Designing a nanobody against a phage terminase small subunit

The target is a terminase small subunit from an unclassified member of the Caudoviricetes, the tailed phages. Its binding site is a mostly helical surface.

Target sequence: MSIPNLAIRRIRANVTACYLQTQERFEDVINSDQSLKVKRSRLRTLYVQMLTTLSITINVPSLEDLHDMACDLADEIDKELTRVTDELLEEGK

Starting nanobody: EVQLVESGGGLVQTGDSLRLSCAASGSITIDYQVAWFRQAPGKQRELVARVLQKPGKIYADFAKVRFTISRDTAKQTVYLQMSSLRPEDTAVYYCAVKQSSKWYWGQGTQVTVSS

Here is the predicted structure of the unmutated complex.
């Protein structure tokens, strides 16, 4: 199987760049000293951006690996979003 | 031993609705990512819908309006509600669960839509 046409190669490059950027920003949020409210806001944004970005890989056969990786990153972001949200609720506010 | 069992397929007419079920048993849980795929004869298997570990849902374009994926964790069952069925929806439909970085698949249920 040797067929990525130019359009598929461009999609792969763009989604890969977005994935790596999202991963970097996710790690930055985790390691930051920002308030939980700011972290929650940033995590929500990253989650939505990752879902939007991965949607263009749906059912493109040569991009299944990238689609699967992006779904897993979205899940990791959502798990952290859930943790931060629960911690905010525990603080009584 | 992995056991995912699909049911609810059959022969229906264009425009009909059909609900597919997928029961998980044994060591398999639907608390992780779950999906429905389909495969028509001579074609590659394609994603119909995927549910991320939280309620994030991903649909193929052909399914966005007409199909709904859901799950009931208490019953360990995944559903695919299909409406406005068309002949091109004819395929074997497979339930799948991603667990420990591996996909586990059911045996499939045939859906045939006549004109």
């Amino acid at each position: 199987m040797s067929i990525p046409n130019l359009a598929i190669r461009r999609i792969r490059a763009n989604v890969t760049a977005c994935y790596l950027q999202t991963q970097e920003r996710f790690e930055d949020v985790i390691n930051s000293d920002q308030s939980l409210k700011v972290k929650r806001s940033r995590l929500r944004t990253l989650y939505v951006q990752m879902l939007t970005t991965l949607s263009i890989t749906i059912n493109v056969p040569s991009l299944e690996d990238l689609h699967d990786m992006a779904c897993d990153l979205a899940d990791e972001i959502d798990k952290e979003l859930t943790r931060v949200t629960d911690e905010l609720l525990e603080e009584g506010k | 031993e992995v056991q995912l069992v699909e049911s609810g397929g059959g022969l229906v007419q264009t425009g009909d609705s059909l609900r597919l079920s997928c029961a998980a048993s044994g060591s398999i849980t639907i608390d992780y990512q779950v999906a429905w795929f389909r495969q028509a004869p001579g074609k590659q298997r394609e994603l119909v819908a995927r549910v991320l570990q939280k309620p994030g849902k991903i649909y193929a374009d052909f399914a966005k309006v007409r199909f709904t994926i859901s799950r009931d964790t208490a019953k360990q069952t995944v559903y695919l509600q299909m409406s406005s069925l068309r002949p091109e929806d004819t395929a074997v439909y497979y339930c799948a669960v991603k667990q420990s970085s591996k996909w586990y698949w059911g045996q499939g249920t045939q859906v045939t839509v006549s004109s």

All structures and outcomes here are computed predictions, not measurements. Residues are numbered sequentially along each chain, without an antibody scheme. Every change is in the nanobody, and each trial is compared with the current lead, the best design so far.

Q: What does p.Leu52Tyr do? In CDR2, Leu52 rests against target Cys71, Ala74 and Asp75.

A: It is predicted to diminish binding and is dropped. No reliable pose emerges. One possibility is that tyrosine's hydroxyl fits poorly on this partly nonpolar surface.

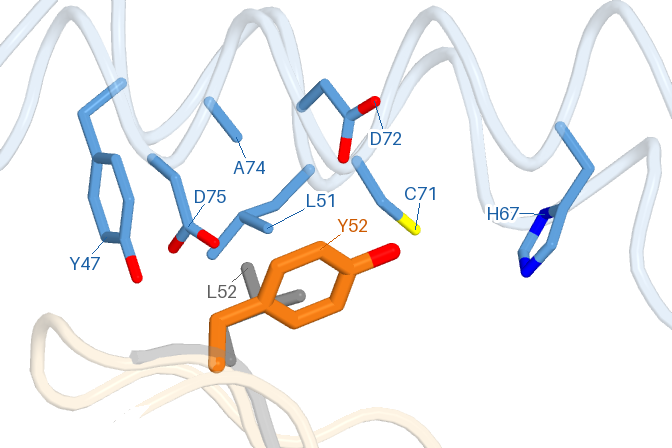
The p.Leu52Tyr change overlaid on the earlier pose, with the old side chain gray, the new one orange, and target residues including Cys71, Ala74 and Asp75 blue. Dashes in these pictures mark polar contacts in a single prediction; the description keeps to bonds found in a majority of the models.

Q: What about p.Gln33Tyr + p.Lys98His? Gln33 in CDR1 hydrogen-bonds to target Asp72, and Lys98 in CDR3 forms salt bridges with target Asp68 and Asp72.

A: Predicted affinity falls, so the starting design stays. The variant cannot be placed with confidence. Mostly neutral histidine is probably a poor partner for two carboxylates, though the bulky tyrosine may also matter.

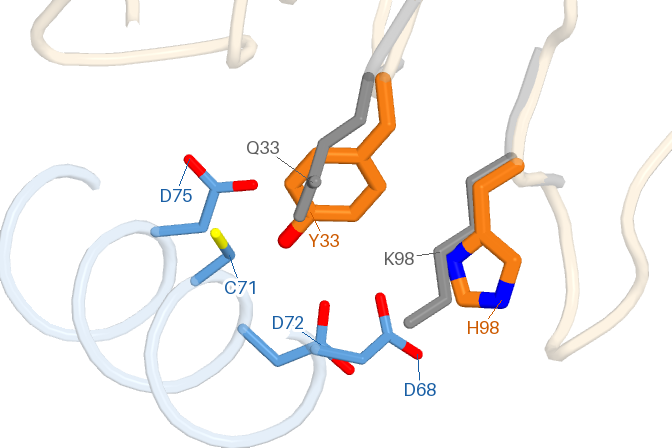
An overlay of p.Gln33Tyr + p.Lys98His near target Asp68, Asp72 and Asp75.

Q: How does p.Lys54Arg + p.Lys98Arg fare? Lys54 in CDR2 lies against target Asp78 and Thr82, while Lys98 pairs with target Asp68 and Asp72.

A: The pair is predicted to stabilize the complex and is carried forward. Arg54 forms a salt bridge with target Asp78, Arg98 keeps both bridges and adds packing, and binder Trp103 gains a hydrogen bond to target Asp68. Arginine's broad guanidinium group plausibly suits these acids, although neither change is tested alone.

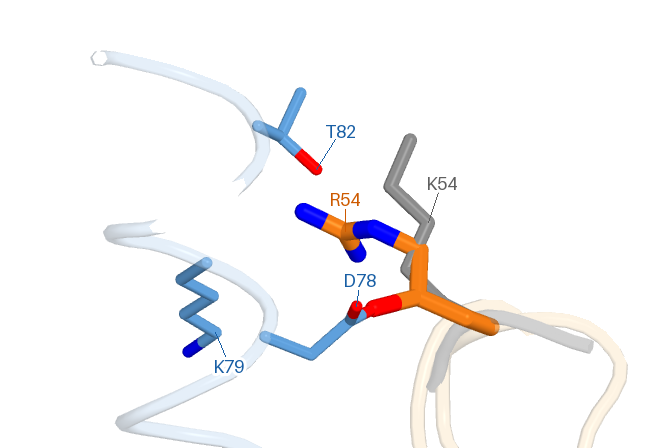
The p.Lys54Arg change beside target Asp78, Lys79 and Thr82.

Q: What follows from p.Arg50Tyr + p.Arg54Glu? Arg50 in CDR2 forms a salt bridge with target Asp68 and touches target Cys71, while Arg54 pairs with target Asp78.

A: Predicted affinity falls sharply, and neither change is kept. There is no dependable pose, but removing two positive charges and adding a negative one probably clashes with this acidic surface.

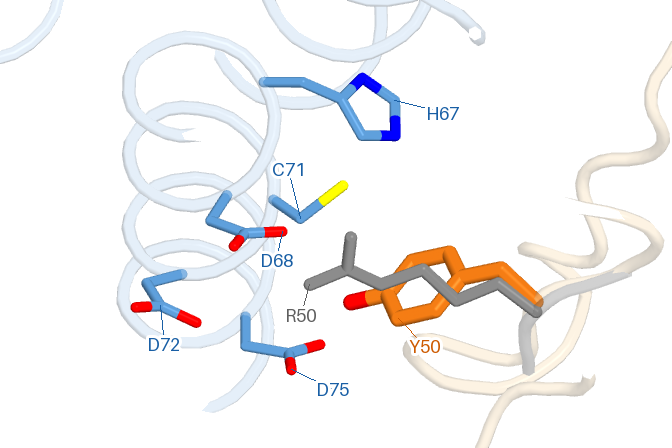
An overlay of p.Arg50Tyr near target Asp68, Cys71 and Asp72.

Q: What happens with p.Gln33Asn? In the current lead, Gln33 hydrogen-bonds to target Asp72 and Asp75 and leans on the latter.

A: The change is predicted to destabilize the complex and is set aside. The pose is uncertain. In this setting, the shorter amide may be unable to reach both acids.

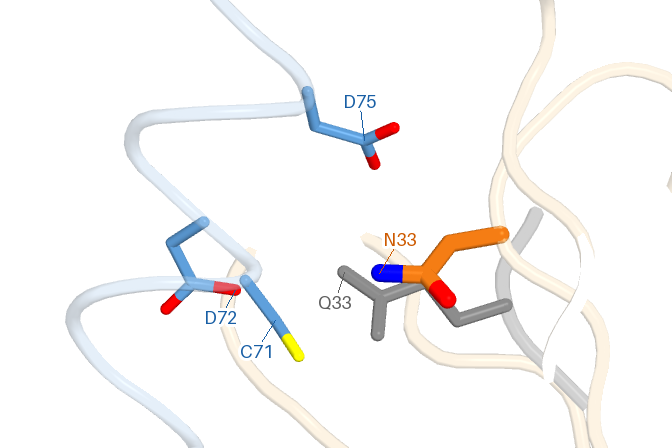
The p.Gln33Asn change near target Cys71, Asp72 and Asp75.

Q: And p.Arg50Tyr + p.Arg98Lys? Arg50 contacts target Asp68 and Cys71, and Arg98 bridges target Asp68 and Asp72.

A: Binding is predicted to diminish greatly, so both arginines remain. No trustworthy pose results. Tyr50 features in both large losses so far, which casts suspicion on it without isolating it.

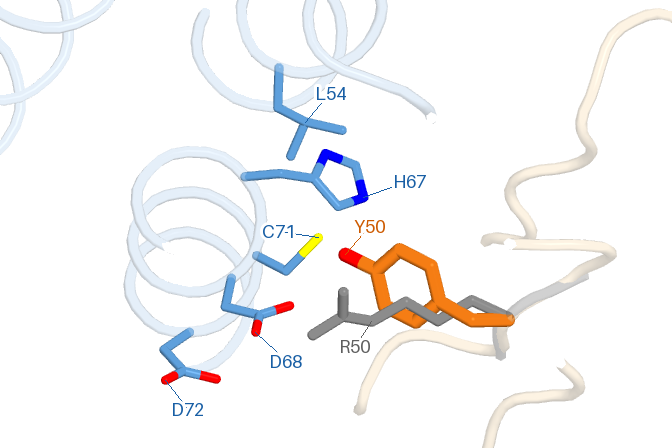
An overlay of p.Arg50Tyr among target Leu54, His67, Asp68 and Cys71.

Q: What comes of p.Arg50Gly + p.Leu52Phe? Both old residues touch target Cys71, and Arg50 also pairs with target Asp68.

A: This trial is predicted to destabilize the complex severely and is discarded. Its contacts cannot be read reliably. Losing the Arg50 side chain is a plausible cause, but the effect of phenylalanine cannot be separated from it.

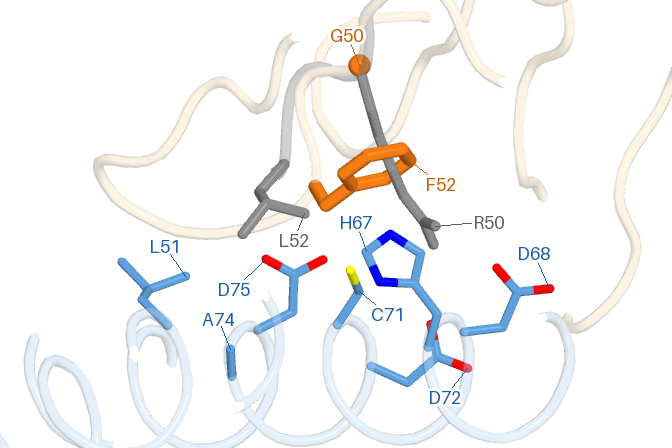
An overlay of p.Arg50Gly + p.Leu52Phe near target Asp68, Cys71 and Ala74.

Q: What does p.Pro55Gly do? Pro55 sits in CDR2 and has no persistent contact with the target.

A: Predicted affinity rises greatly, and Gly55 joins the current lead. Glycine has no steady contact either, though neighboring Arg54 now touches target Thr82 and binder Arg98 loses its packing against target Asp72. These small shifts hardly explain the gain. Removing proline's backbone constraint may let the loop settle more favorably.

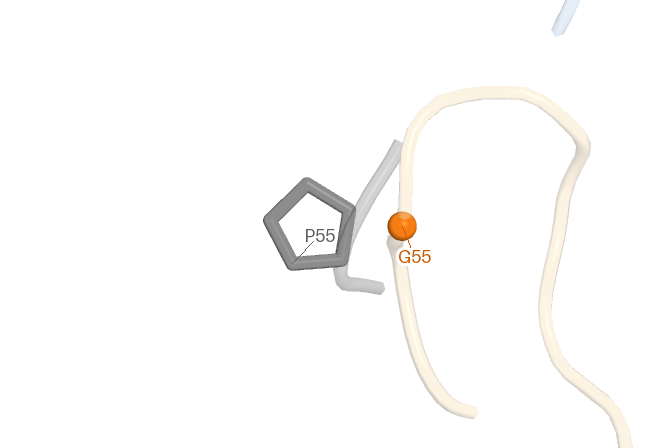
The p.Pro55Gly change, with no target residue near enough to draw.

Q: How about p.Leu52His? Leu52 now rests on target Cys71 alone.

A: It is predicted to diminish binding steeply, so leucine stays. The nanobody adopts a different pose, in which His52 only grazes target Asp78. Together with the tyrosine trial, this suggests that polar rings suit the position poorly.

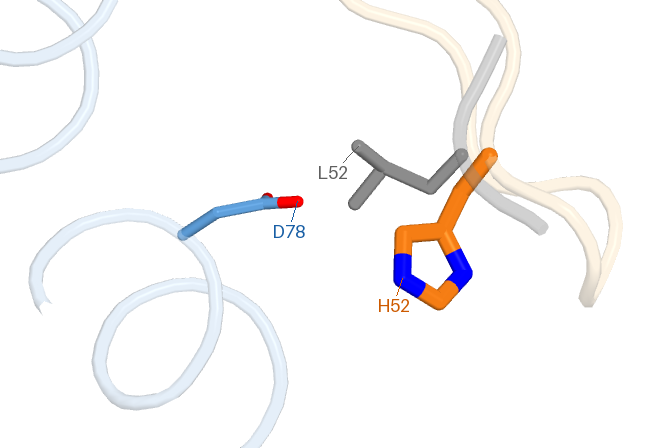
The p.Leu52His change near target Asp78, with the old binder overlaid on the new pose.

Q: What results from p.Gln33Asn + p.Leu52Phe + p.Trp103Asp? Gln33 hydrogen-bonds to target Asp72 and Asp75, Leu52 touches target Cys71, and Trp103 in CDR3 both hydrogen-bonds to and lies against target Asp68.

A: The combination is predicted to boost binding, and all three changes are carried forward. Phe52 spreads across target Tyr47, Leu51, Leu54, Cys71, Ala74 and Asp75. Asn33 holds on to target Asp75, while Asp103 makes no lasting contact.

Elsewhere, binder Leu47 reaches target Ile58, Arg54 reaches target Leu81, and the backbone hydrogen bond of binder Gln53 moves from target Asp75 to Asp78. Target Asp68 loses its salt bridge with Arg50 and its packing with Arg98. A nonpolar ring filling a hydrophobic patch is an appealing explanation, but no single change can take the credit. Asn33 and Phe52 both appear in earlier losses, so context seems to matter.

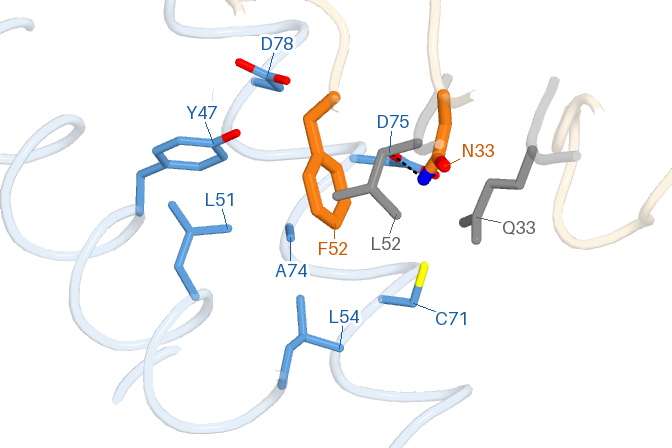
The changes p.Gln33Asn + p.Leu52Phe among target Tyr47, Leu51, Leu54, Cys71 and Asp75.

Q: What is the effect of p.Gln53Ile? Gln53 in CDR2 lies against target Asp78 and makes a backbone hydrogen bond with it.

A: Predicted affinity falls, and glutamine is retained. Ile53 keeps the backbone bond but loses the packing, perhaps because a branched, nonpolar side chain sits less comfortably beside a carboxylate.

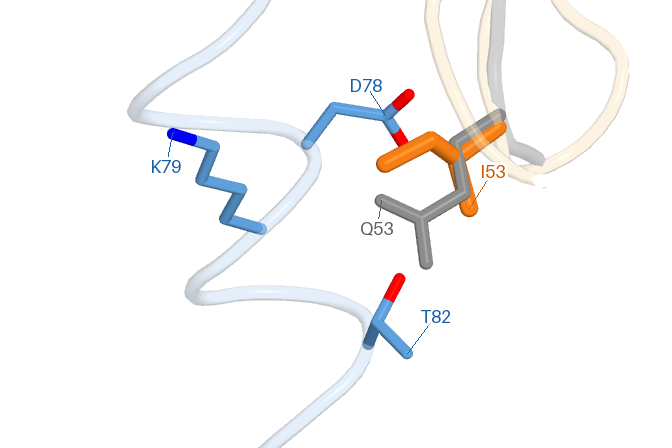
The p.Gln53Ile change beside target Asp78, Lys79 and Thr82.

Q: And p.Ile58Leu? The binder's Ile58, in CDR2, nestles against the target's Leu54 and Ile58.

A: Predicted affinity is essentially unchanged, and the current lead stands. Leu58 touches only target Leu54, and binder Arg98 loses a contact with target Cys71. The spot appears to tolerate a similar hydrophobic side chain.

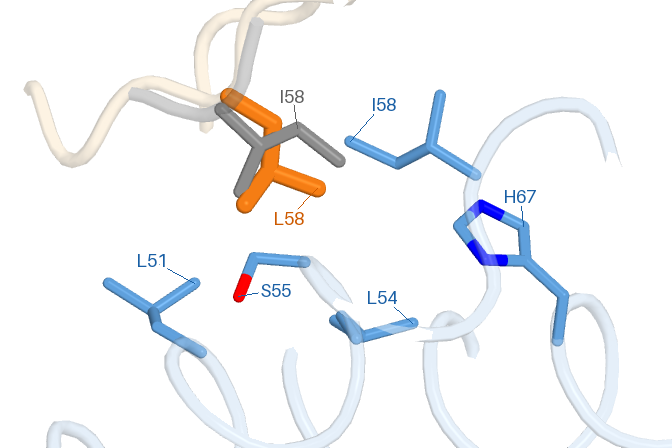
The p.Ile58Leu change near target Leu51, Leu54 and Ile58.

Q: What does p.Ser101Asp bring? Ser101 in CDR3 hydrogen-bonds to target Asp72.

A: It is predicted to destabilize the complex greatly and is dropped. The pose shifts, Asp101 merely brushes target Arg44, and binder Arg54 loses a hydrogen bond to target Thr82. Repulsion is a likely cause, since a carboxylate replaces a hydrogen-bond donor facing an acid.

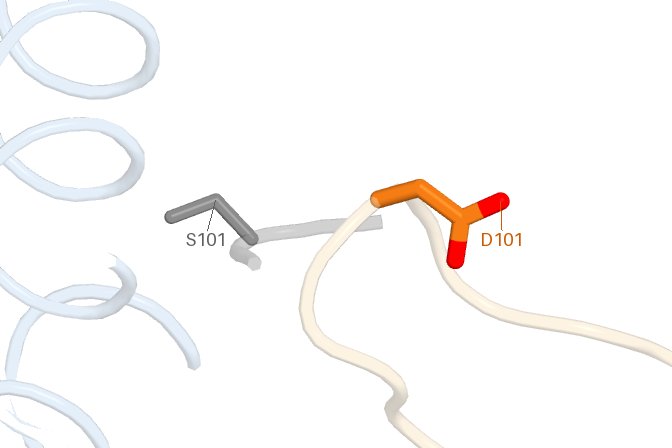
The p.Ser101Asp change, with the old binder overlaid on the new pose and no target residue near enough to draw.

Q: How does p.Thr29Ser + p.Gln53Ile + p.Lys102Arg fare? Gln53 contacts target Asp78, whereas Thr29 in CDR1 and Lys102 in CDR3 have no regular partner on the target.

A: Binding is predicted to diminish, and none of the changes is kept. Ser29 and Arg102 also lack steady contacts, and Ile53 retains just the backbone bond. Binder Ile58 gains a contact with target Leu51, while Phe52 loses one with target Asp75. Ile53 could account for the decline, given its effect alone.

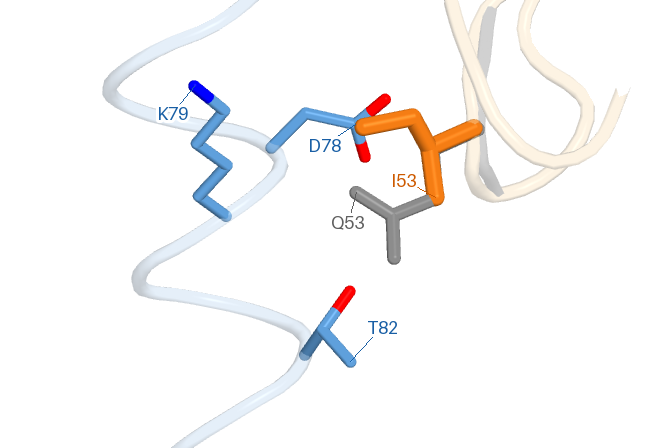
The p.Gln53Ile change in this trial, with target Asp78, Lys79 and Thr82.

Q: What about p.Gln53Ile + p.Gln99Leu? Gln53 sits against target Asp78, and Gln99 in CDR3 makes no consistent target contact.

A: Predicted affinity falls again, leaving the current lead in place. Leu99 finds no stable partner, Ile53 keeps only its backbone bond, and Phe52 again slips off target Asp75. The shared isoleucine is the likeliest cause.

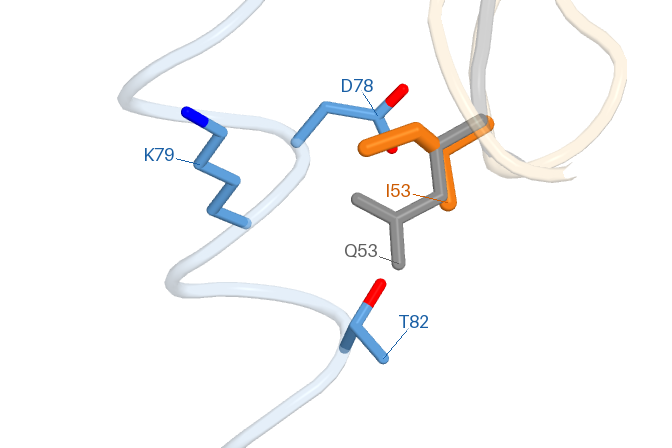
Target Asp78, Lys79 and Thr82 around the p.Gln53Ile change.

Q: What happens with p.Arg54Lys + p.Gly56Tyr + p.Ile58Met, all in CDR2? Arg54 lies along target Asp78, Leu81 and Thr82, with a backbone hydrogen bond to the first and a further hydrogen bond to the last. Gly56 skims target Tyr47 and Leu51, and binder Ile58 touches target Leu54 and Ile58.

A: The trio is predicted to diminish binding sharply and is rejected. Tyr56 presses on target Tyr47 and Leu51, Met58 adds target Leu51, and framework Gln44 reaches target Pro61. Lys54, however, keeps only the backbone bond and the contact with target Leu81. The lost arginine contacts or glycine flexibility may outweigh the added packing.

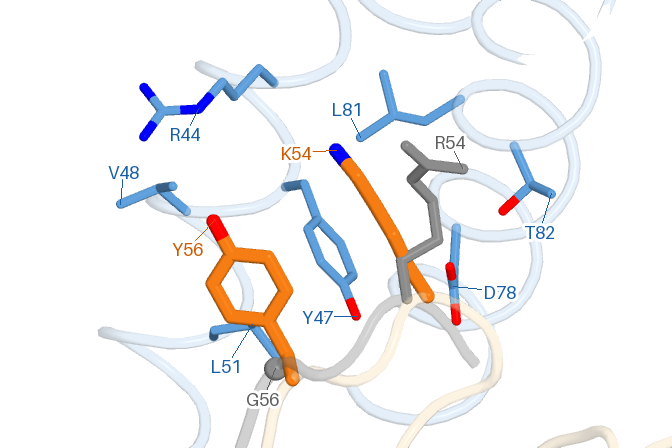
The changes p.Arg54Lys + p.Gly56Tyr near target Tyr47, Leu51, Asp78, Leu81 and Thr82.

Q: What follows from p.Arg98Leu + p.Ser101Asp? Arg98 touches target Cys71 and forms a salt bridge with target Asp72, to which Ser101 also hydrogen-bonds.

A: Predicted affinity falls steeply, and the pair is dropped. Neither new residue holds a target contact. Binder Phe52 comes away from target Cys71 and Asp75, and Arg54 loses its hydrogen bond to target Thr82. Depriving target Asp72 of both partners while adding a negative charge probably explains the loss.

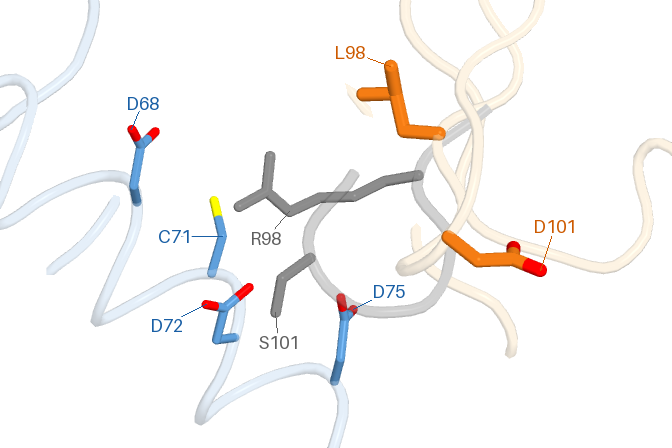
The changes p.Arg98Leu + p.Ser101Asp near target Asp68, Cys71, Asp72 and Asp75.

Q: Where do the trials lead?

A: The best design carries p.Gln33Asn + p.Leu52Phe + p.Lys54Arg + p.Pro55Gly + p.Lys98Arg + p.Trp103Asp. Its predicted affinity is far above that of the start, and its interface is modelled with confidence.

Final nanobody: EVQLVESGGGLVQTGDSLRLSCAASGSITIDYNVAWFRQAPGKQRELVARVFQRGGKIYADFAKVRFTISRDTAKQTVYLQMSSLRPEDTAVYYCAVRQSSKDYWGQGTQVTVSS

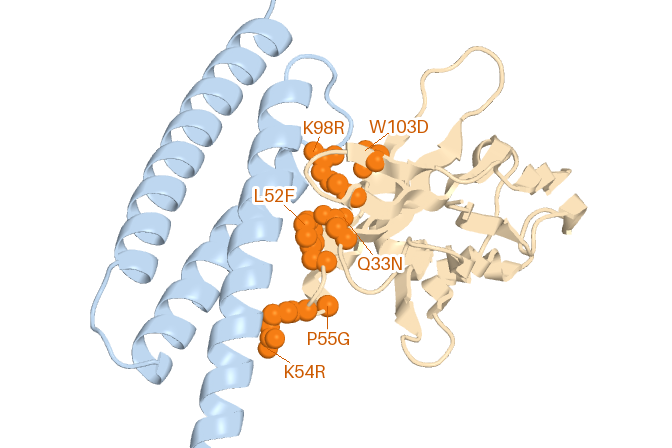
The whole final complex, with the target pale blue, the binder pale orange and side chains that differ from the start as orange spheres.

Q: What does this target want from a binder?

A: The predictions favor positive charges and hydrogen-bond donors along the target's acidic helix: Arg98 and Ser101 at target Asp72, an amide at position 33 facing target Asp75, Gln53 at target Asp78, and Arg54 extending from there to target Leu81 and Thr82. Arg50, against target Cys71, seems worth keeping, although it is never changed alone.

For the adjoining hydrophobic patch, they favor Phe52, at least alongside Asn33 and Asp103, and isoleucine or leucine at binder position 58. Framework Leu47 meets the target loop at Ile58 and Asn59. Glycine is strongly favored over proline at binder position 55, despite making no steady contact.

The predictions argue against tyrosine or histidine at binder position 52, isoleucine at 53 and aspartate at 101, and against combinations that remove the arginine at 50, 54 or 98.